Biochemist: The target is a DUF218 domain-containing protein from Cyanobacteriota, possibly just one domain of it, and the binder is a 68-residue minibinder.

Target: MHRLIPITLLLSLGVVWGLNRVAVAQRSPQAIFVLGGDPQREQFAAELAQTHPDLPIWVSSGSNPEYAEWVFSQAGVPRSRLHLDYQATDTLSNFTSLADRFQQQGIQHVYLVTSDYHMRRALVIANIVFASRGITFEPVPVPSDRASESWRKAIRDGGRAIIWVLLGPEAELWLSKAWPQVLATQTV

Starting binder: MRFRRFRFPDDDAPELQRDIDDIYDIAEEYGMTEEELYEVLAIYLEARSRGEPDYREQYRRALRRFAR

Backbone model:
């Protein structure tokens, strides 16, 4: 008698979880979100934008504005679709600088565009920062010859992302002042 | 004639930054327009993304077309 109730509950939770995974997989992206750091990502995103003519493109700390505009213009992408943001100084701030803006604009599902070698670190941060704002994403890795970044970088940035979620945007300023050692390994 | 340059948020590709800086330096020396600079940058980046072994020489050749 008691064992039948736990089994039924577990099967029901599994079905609900599975249906939720299918529902997330059925979401249509509402924007193309590009992480800066390699100009090839913008070129790839311009090609992606050609096959998704209704999607705005958000680039976080990409190439200079003049080159980025030229790249998308050469692909026939109207300037009105292009949103260039330069607040971010690292991978974490690519997400934290835009997460609330996306939430306020009702952007709930995005293509996440970055290089294949960088995707591991980006996904760790996205699953914390964007998830905390109800933003889901579809990873779109840009092919490269480079080996994936170390898990050490991903774990470090994951820890920083958790602190940001718990303490909010003011934590980012406080962390940069209180823990210069943590940030020094990620600067130029 | 000084062009605005971009920097990567992370230092994951120092050789890329060196090649881009070289293109910008030569373009500034030659007095190139932004459009001419962007054509050379696109040639370099496309050749690099395809893994072509002469990708560095391709941008040098492209720059010579703009020598003044």
């Amino acid at each position: 008698m008691h064992r039948l109730i736990p089994i039924t509950l577990l099967l029901s939770l599994g079905v609900v979880w599975g249906l939720n995974r299918v529902a997330v997989a059925q979401r249509s992206p509402q924007a193309i979100f590009v992480l800066g750091g390699d100009p090839q990502r913008e070129q790839f995103a311009a090609e992606l934008a050609q096959t998704h003519p209704d999607l705005p493109i958000w680039v976080s700390s990409g190439s200079n504005p003049e080159y980025a505009e030229w790249v998308f213009s050469q692909a026939g992408v109207p300037r009105s679709r292009l949103h260039l943001d330069y607040q971010a100084t690292d991978t974490l701030s690519n997400f934290t600088s835009l997460a609330d803006r996306f939430q306020q604009q009702g952007i709930q599902h995005v293509y996440l565009v970055t290089s294949d070698y960088h995707m591991r670190r980006a996904l760790v941060i996205a699953n914390i920062v964007f998830a905390s704002r109800g933003i889901t994403f579809e990873p779109v890795p840009v092919p490269s010859d480079r080996a994936s970044e170390s898990w050490r970088k991903a774990i470090r940035d994951g820890g920083r992302a958790i602190i940001w979620v718990l303490l909010g945007p003011e934590a980012e300023l406080w962390l940069s002042k209180a823990w210069p050692q943590v940030l020094a390994t990620q600067t130029v | 004639m000084r062009f605005r340059r971009f920097r990567f948020p992370d230092d994951d590709a120092p050789e890329l930054q060196r090649d881009i800086d070289d293109i910008y330096d030569i373009a500034e020396e030659y007095g190139m327009t932004e459009e001419e600079l962007y054509e050379v940058l696109a040639i370099y980046l496309e050749a690099r993304s395809r893994g072509e072994p002469d990708y560095r020489e391709q941008y040098r050749r492209a720059l010579r077309r703009f020598a003044r």

What is the site like?

Structural biologist: On one side, the target's Pro39, Tyr67 and Trp70 offer nonpolar surface. Nearby loops run from Gly36 to Asp38 and from Ser61 to Asn64, and a polar region includes Thr91, Tyr117, Arg121 and Arg146. The binder meets the site mainly with its N-terminal loop and second helix. All structures and binding outcomes here are computed, not measured.

Biochemist: Each step is compared with the template, the best design so far. Is binding up, down or flat after Glu35Gln?

Structural biologist: Flat, by prediction. This second-helix position only grazes the target's Trp70 with either side chain, so its charge seems to matter little. The template keeps Glu35.

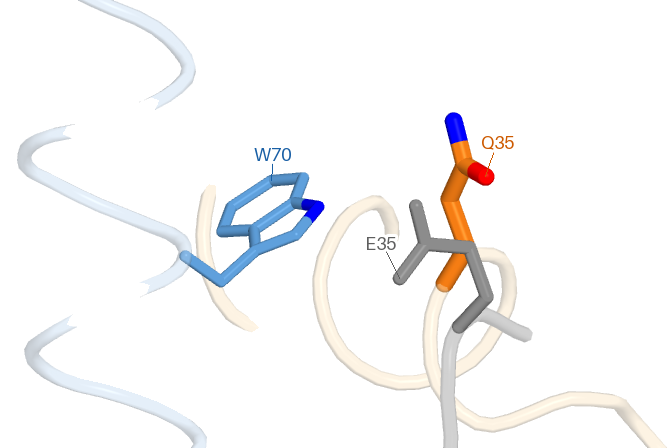
Glu35Gln beside target Trp70, with the old side chain gray, the new one orange and target residues blue. Here and below, any dashes link polar atoms that lie close in one sampled model; the description keeps to bonds found in a majority of the models.

Biochemist: What is the expected affinity change for Ala13Asn?

Structural biologist: An increase. In the binder's loop, Ala13 hardly reaches the target's Arg146, whereas asparagine hydrogen-bonds to both Arg146 and Tyr117. An amide can donate and accept hydrogen bonds, which probably suits this polar patch. Binder Leu16 also settles against target Asp38, and binder Glu35 against Trp70. Asn13 joins the template.

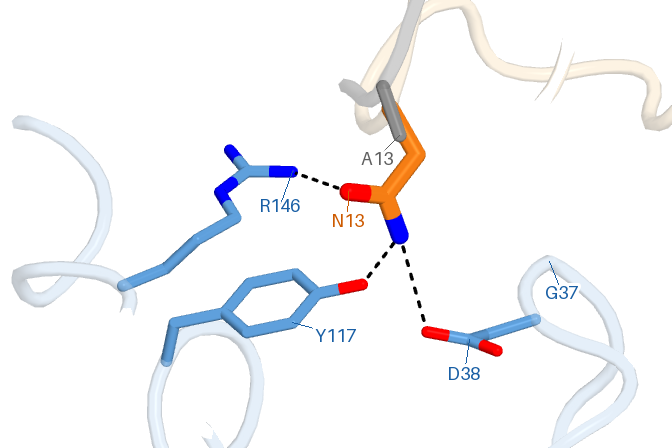
Ala13Asn with target Gly37, Asp38, Tyr117 and Arg146.

Biochemist: Tyr24Lys: keep or toss?

Structural biologist: Toss; predicted binding worsens. Tyr24, in the first helix, just brushes the target's Asn64, and lysine makes no lasting contact. So small a change at the interface doesn't really explain the loss.

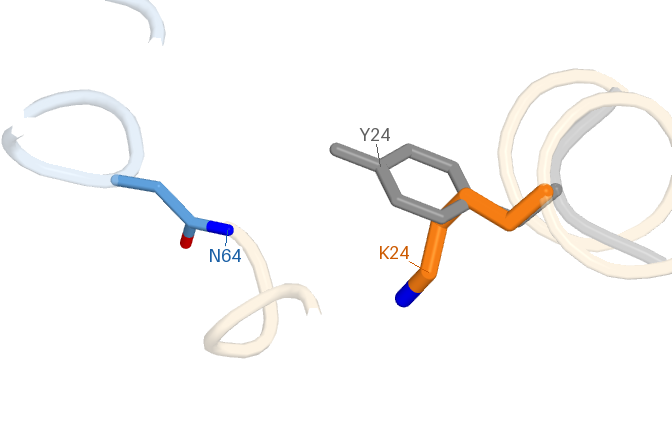
Tyr24Lys with target Asn64.

Biochemist: Could Asp12Trp alter the binder's grip?

Structural biologist: Yes, the modelled grip loosens greatly. In the template, this loop aspartate forms salt bridges with the target's Arg121 and Lys153 and a backbone hydrogen bond to Arg146, despite the like charge of Glu149 nearby. The tryptophan variant can't be placed reliably, so its contacts are unknown. A bulky, neutral ring is plausibly a poor substitute for an acid among those basic residues. Asp12 stays.

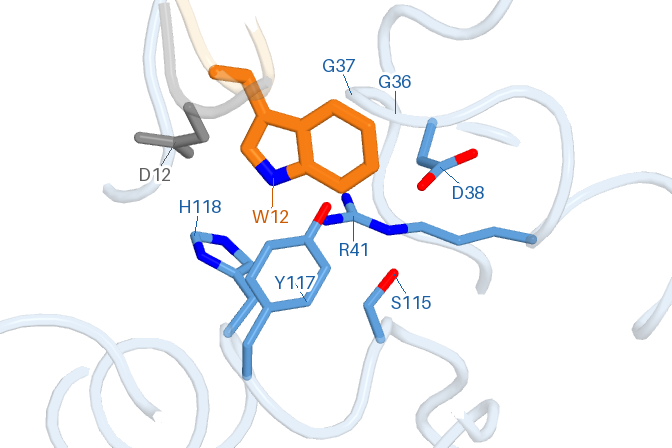
Asp12Trp laid onto the earlier design's pose, with target residues including Asp38, Arg41, Tyr117 and His118.

Biochemist: Can Asn13Gly be regarded as beneficial for engaging the target?

Structural biologist: No, it is predicted to be detrimental. Without a side chain, the hydrogen bonds to target Tyr117 and Arg146 disappear. Binder Leu16 also leaves target Asp38, and binder Arg48 ends up near Arg146, another positive charge. That supports the idea that the amide does useful work.

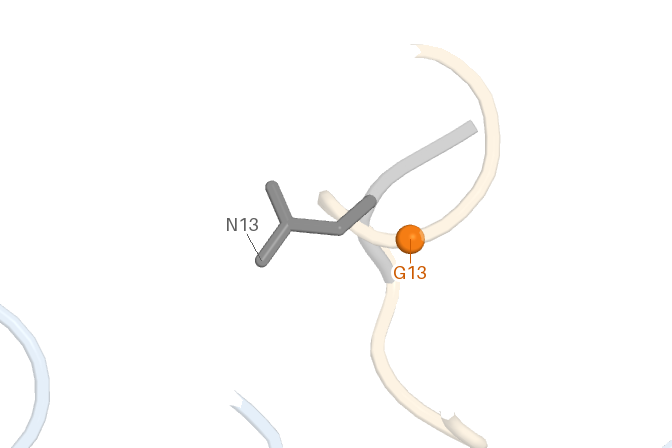
Asn13Gly with the old binder laid onto the new pose and no target residue close enough to draw.

Biochemist: Would you label Asn13Asp a gain, a loss or neutral?

Structural biologist: A predicted loss, so Asn13 remains. The variant's placement is too uncertain to say what becomes of the bonds to target Tyr117 and Arg146. Aspartate has nearly the same shape as asparagine, but it is charged and its side chain can't donate a hydrogen bond. Either difference might matter.

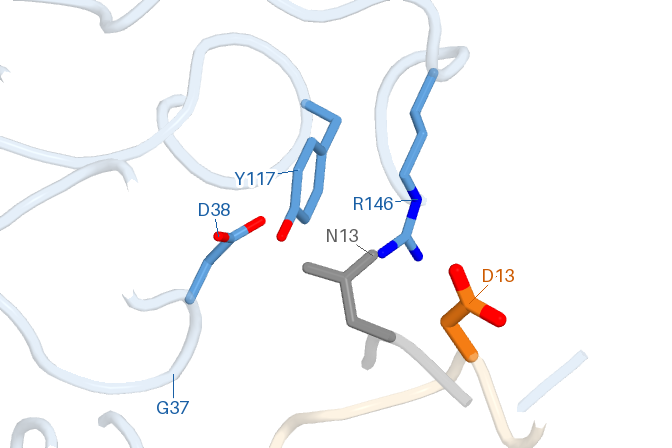
Asn13Asp with target Gly37, Asp38, Tyr117 and Arg146.

Biochemist: Up, down or flat after Tyr38Phe?

Structural biologist: Up, by a large computed margin. Both rings lie against the target's Glu66, Tyr67 and Trp70 from the second helix. Elsewhere, binder Arg4 gains packing with target Asn64 and Pro65, and binder Glu34 with Glu66. The ring's partners are unchanged, so they don't explain the size of the effect. Perhaps the tyrosine hydroxyl is costly to bury against this largely aromatic surface. Phe38 is carried forward.

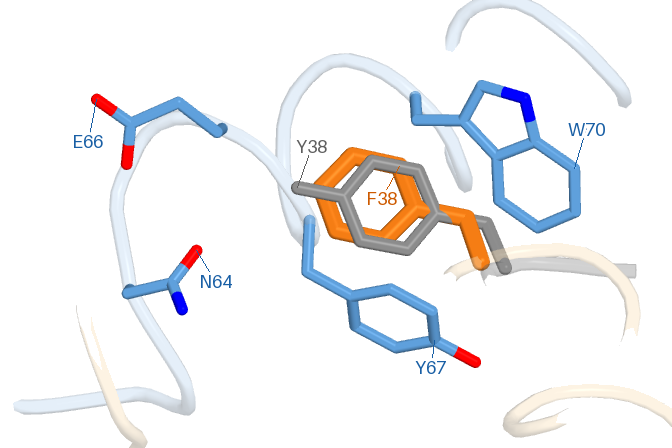
Tyr38Phe with target Asn64, Glu66, Tyr67 and Trp70.

Biochemist: What affinity change is expected from Arg4Trp?

Structural biologist: A decrease. Arg4, in the loop, lies along the target's Asn64, Pro65 and Glu66 and forms a salt bridge with that glutamate. Tryptophan retains only the backbone hydrogen bond to Asn64, and binder Phe8 loses touch with target Ser63. A long, positive side chain seems the better match, and the template keeps it.

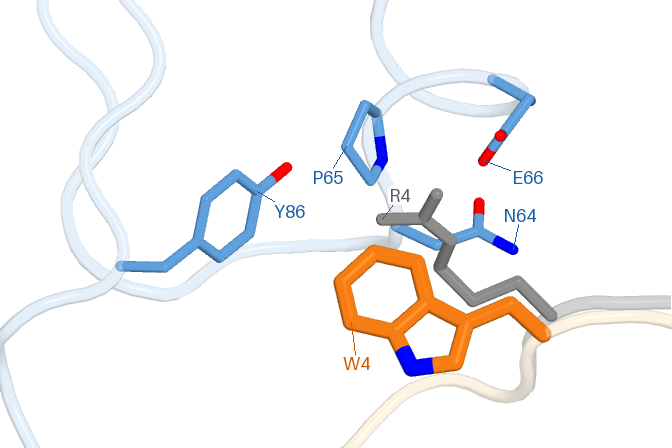
Arg4Trp with target Asn64, Pro65, Glu66 and Tyr86.

Biochemist: Keep or toss Phe8Ser?

Structural biologist: Toss; predicted binding is far worse. This loop phenylalanine covers the target's Gly37, Pro39, Gly62 and Ser63. Serine reaches only Gly37, though it hydrogen-bonds to the backbone there. The binder also loses Arg4's packing against target Pro65 and Glu66, and Tyr24's hydrogen bond to Asn64. Glycines leave backbone exposed for a flat ring to rest on, and a small polar group apparently can't replace that coverage.

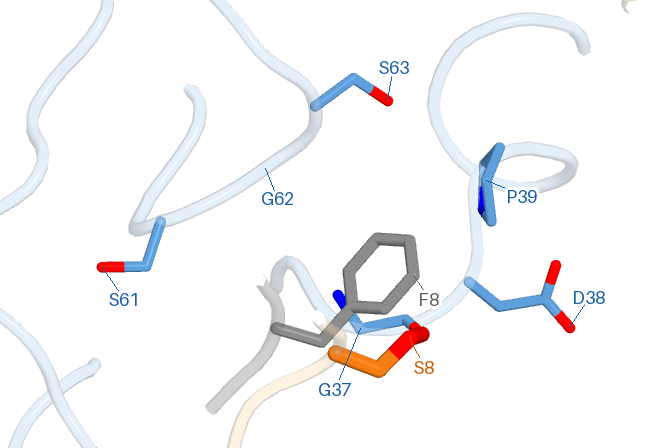
Phe8Ser with target Gly37, Asp38, Pro39, Ser61, Gly62 and Ser63.

Biochemist: Could Glu34Tyr change the hold on the target?

Structural biologist: Yes, the hold is predicted to weaken, so Glu34 stays. Either residue rests against the target's Glu66 from the second helix. Farther off, binder Phe8 slips from target Gly62 and Ser63, while binder Pro9 and Leu45 pick up Gly37 and Gln43, respectively. The Phe8 shift may contribute, but the local contacts offer no clear cause.

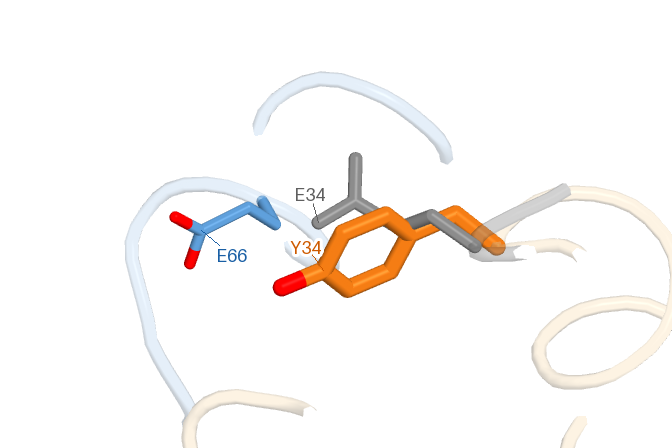
Glu34Tyr with target Glu66.

Biochemist: Does Leu45Thr count as beneficial for binding?

Structural biologist: Yes, in the prediction. Leu45, in the second helix, touches the target's Pro39 and Tyr67. Threonine keeps Pro39 and trades Tyr67 for Gln40 and Gln43, and a smaller, partly polar side chain may suit those glutamines. Other contacts shift both ways: binder Phe8 gains target Asp38 and binder Leu16 gains Pro39, while binder Arg4 and Phe6 lose some packing. Thr45 enters the template.

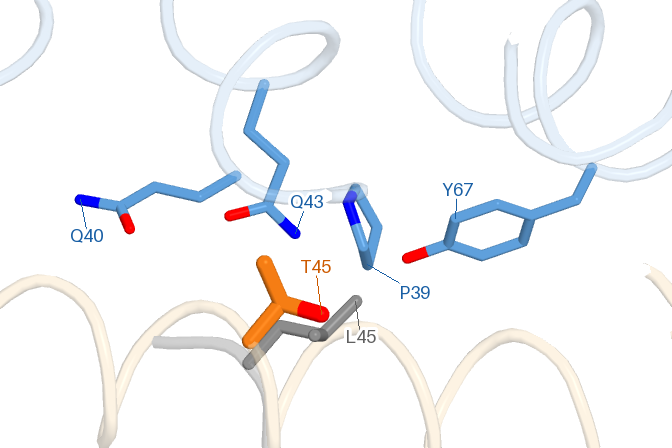
Leu45Thr with target Pro39, Gln40, Gln43 and Tyr67.

Biochemist: Gain, loss or neutral for Phe6Met?

Structural biologist: Neutral, as modelled. Both side chains at this loop position lie against the target's Ser63, Asn64 and Tyr67, suggesting that a flexible nonpolar chain can stand in for the ring. Binder Tyr24 gains a hydrogen bond to Asn64 without evident benefit. The template retains Phe6.

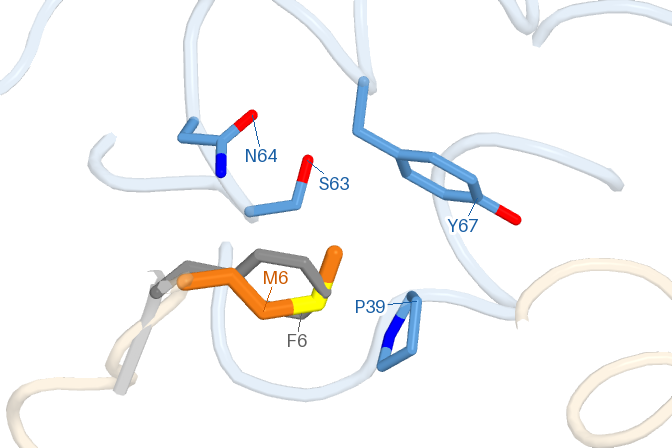
Phe6Met with target Pro39, Ser63, Asn64 and Tyr67.

Biochemist: Is binding up, down or flat with Arg5Lys and Tyr24Phe together?

Structural biologist: Up, by prediction, and both swaps are kept. Arg5, in the loop, skims the target's Asn64, while lysine has no stable partner. Position 24 only skims Asn64 with either ring. Elsewhere, binder Phe6 regains target Pro39, and binder Pro9 moves from Thr89 to Gly36 and Asp90. Binder Asp10 loses its salt bridge to target Arg121 but escapes the like charge of Asp157. The benefit may come from this loop rearrangement, and neither swap can be credited alone.

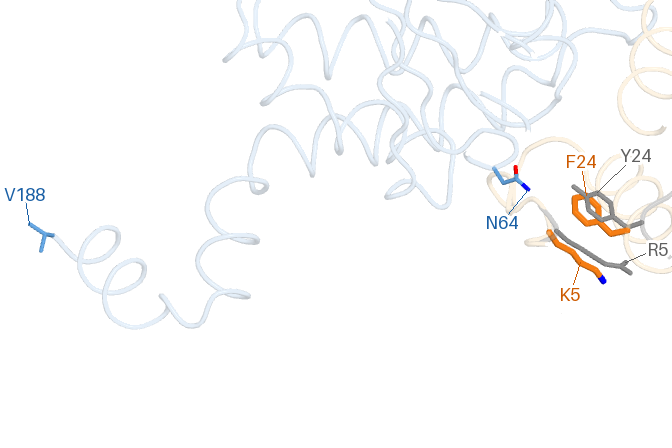
Arg5Lys and Tyr24Phe with target Asn64 and Val188.

Biochemist: What is the expected affinity change for Phe38Gln with Glu39Met?

Structural biologist: A large decrease, so neither is kept. Glutamine still touches the target's Tyr67 and Trp70, and it adds hydrogen bonds to Trp70 and the Glu66 backbone. Next door in the helix, methionine loses Glu39's faint contact with Trp70. Meanwhile, binder Asp10 replaces Asp11 in a salt bridge to target Arg121. Losing the nonpolar ring is the likelier cause, consistent with phenylalanine outranking tyrosine, but this step doesn't separate the swaps.

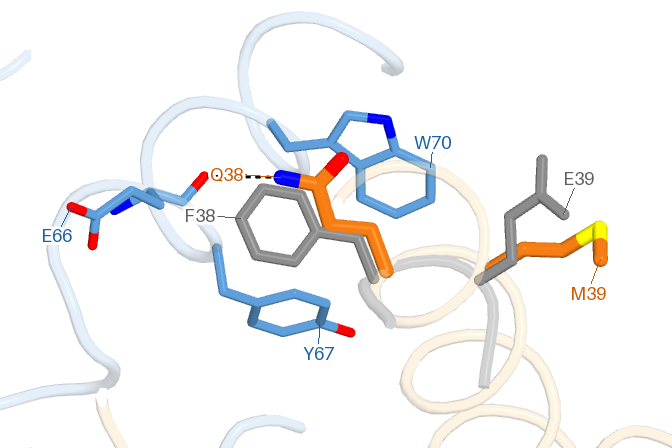
Phe38Gln and Glu39Met with target Glu66, Tyr67 and Trp70.

Biochemist: Asp11Trp: keep or toss?

Structural biologist: Either; predicted binding is about the same, and Asp11 stays. This loop aspartate touches the target's Asp90, hydrogen-bonds to Thr91 and pairs with Arg121, though it sits near the acidic Asp157. Tryptophan merely grazes target Gly37, and binder Asn13 loses its hydrogen bonds too. However, binder Asp10 takes over the links to Thr91 and Arg121, which may compensate.

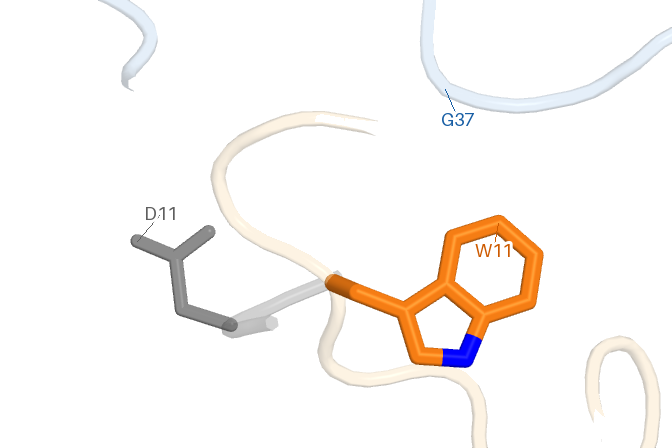
Asp11Trp with target Gly37, the old binder laid onto the new pose.

Biochemist: Which design ranks best overall?

Structural biologist: The one carrying Arg5Lys, Ala13Asn, Tyr24Phe, Tyr38Phe and Leu45Thr. It is predicted to bind far better than the start, and its interface is modelled with confidence.

Its sequence: MRFRKFRFPDDDNPELQRDIDDIFDIAEEYGMTEEELFEVLAIYTEARSRGEPDYREQYRRALRRFAR

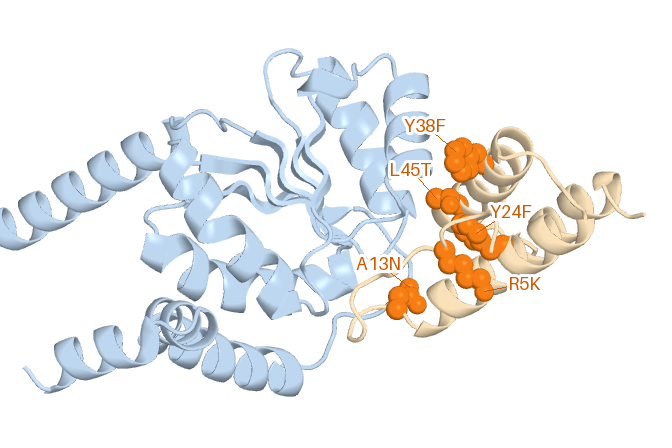
The whole final complex, with the target pale blue, the binder pale orange and side chains that differ from the start as orange spheres.

Biochemist: So what does this target want from a binder?

Structural biologist: The predictions favor phenylalanine at binder position 38, against the target's Tyr67 and Trp70, and at position 8, over its glycine-containing loops and Pro39. Position 6 accepts phenylalanine or methionine. At the polar edges, they favor binder Arg4 near target Asn64 to Glu66, Thr45 beside Gln40 and Gln43, and the neutral amide of Asn13 at Tyr117 and Arg146. They also favor keeping Asp12 among the target's basic residues, while an aspartate at either 10 or 11 seems able to serve target Arg121.

The modelled results argue against tryptophan at binder position 4 or 12, glycine or aspartate at 13, lysine at 24 and tyrosine at 34. They also disfavor trading the ring at 8, and probably at 38, for a polar side chain, even one that adds hydrogen bonds.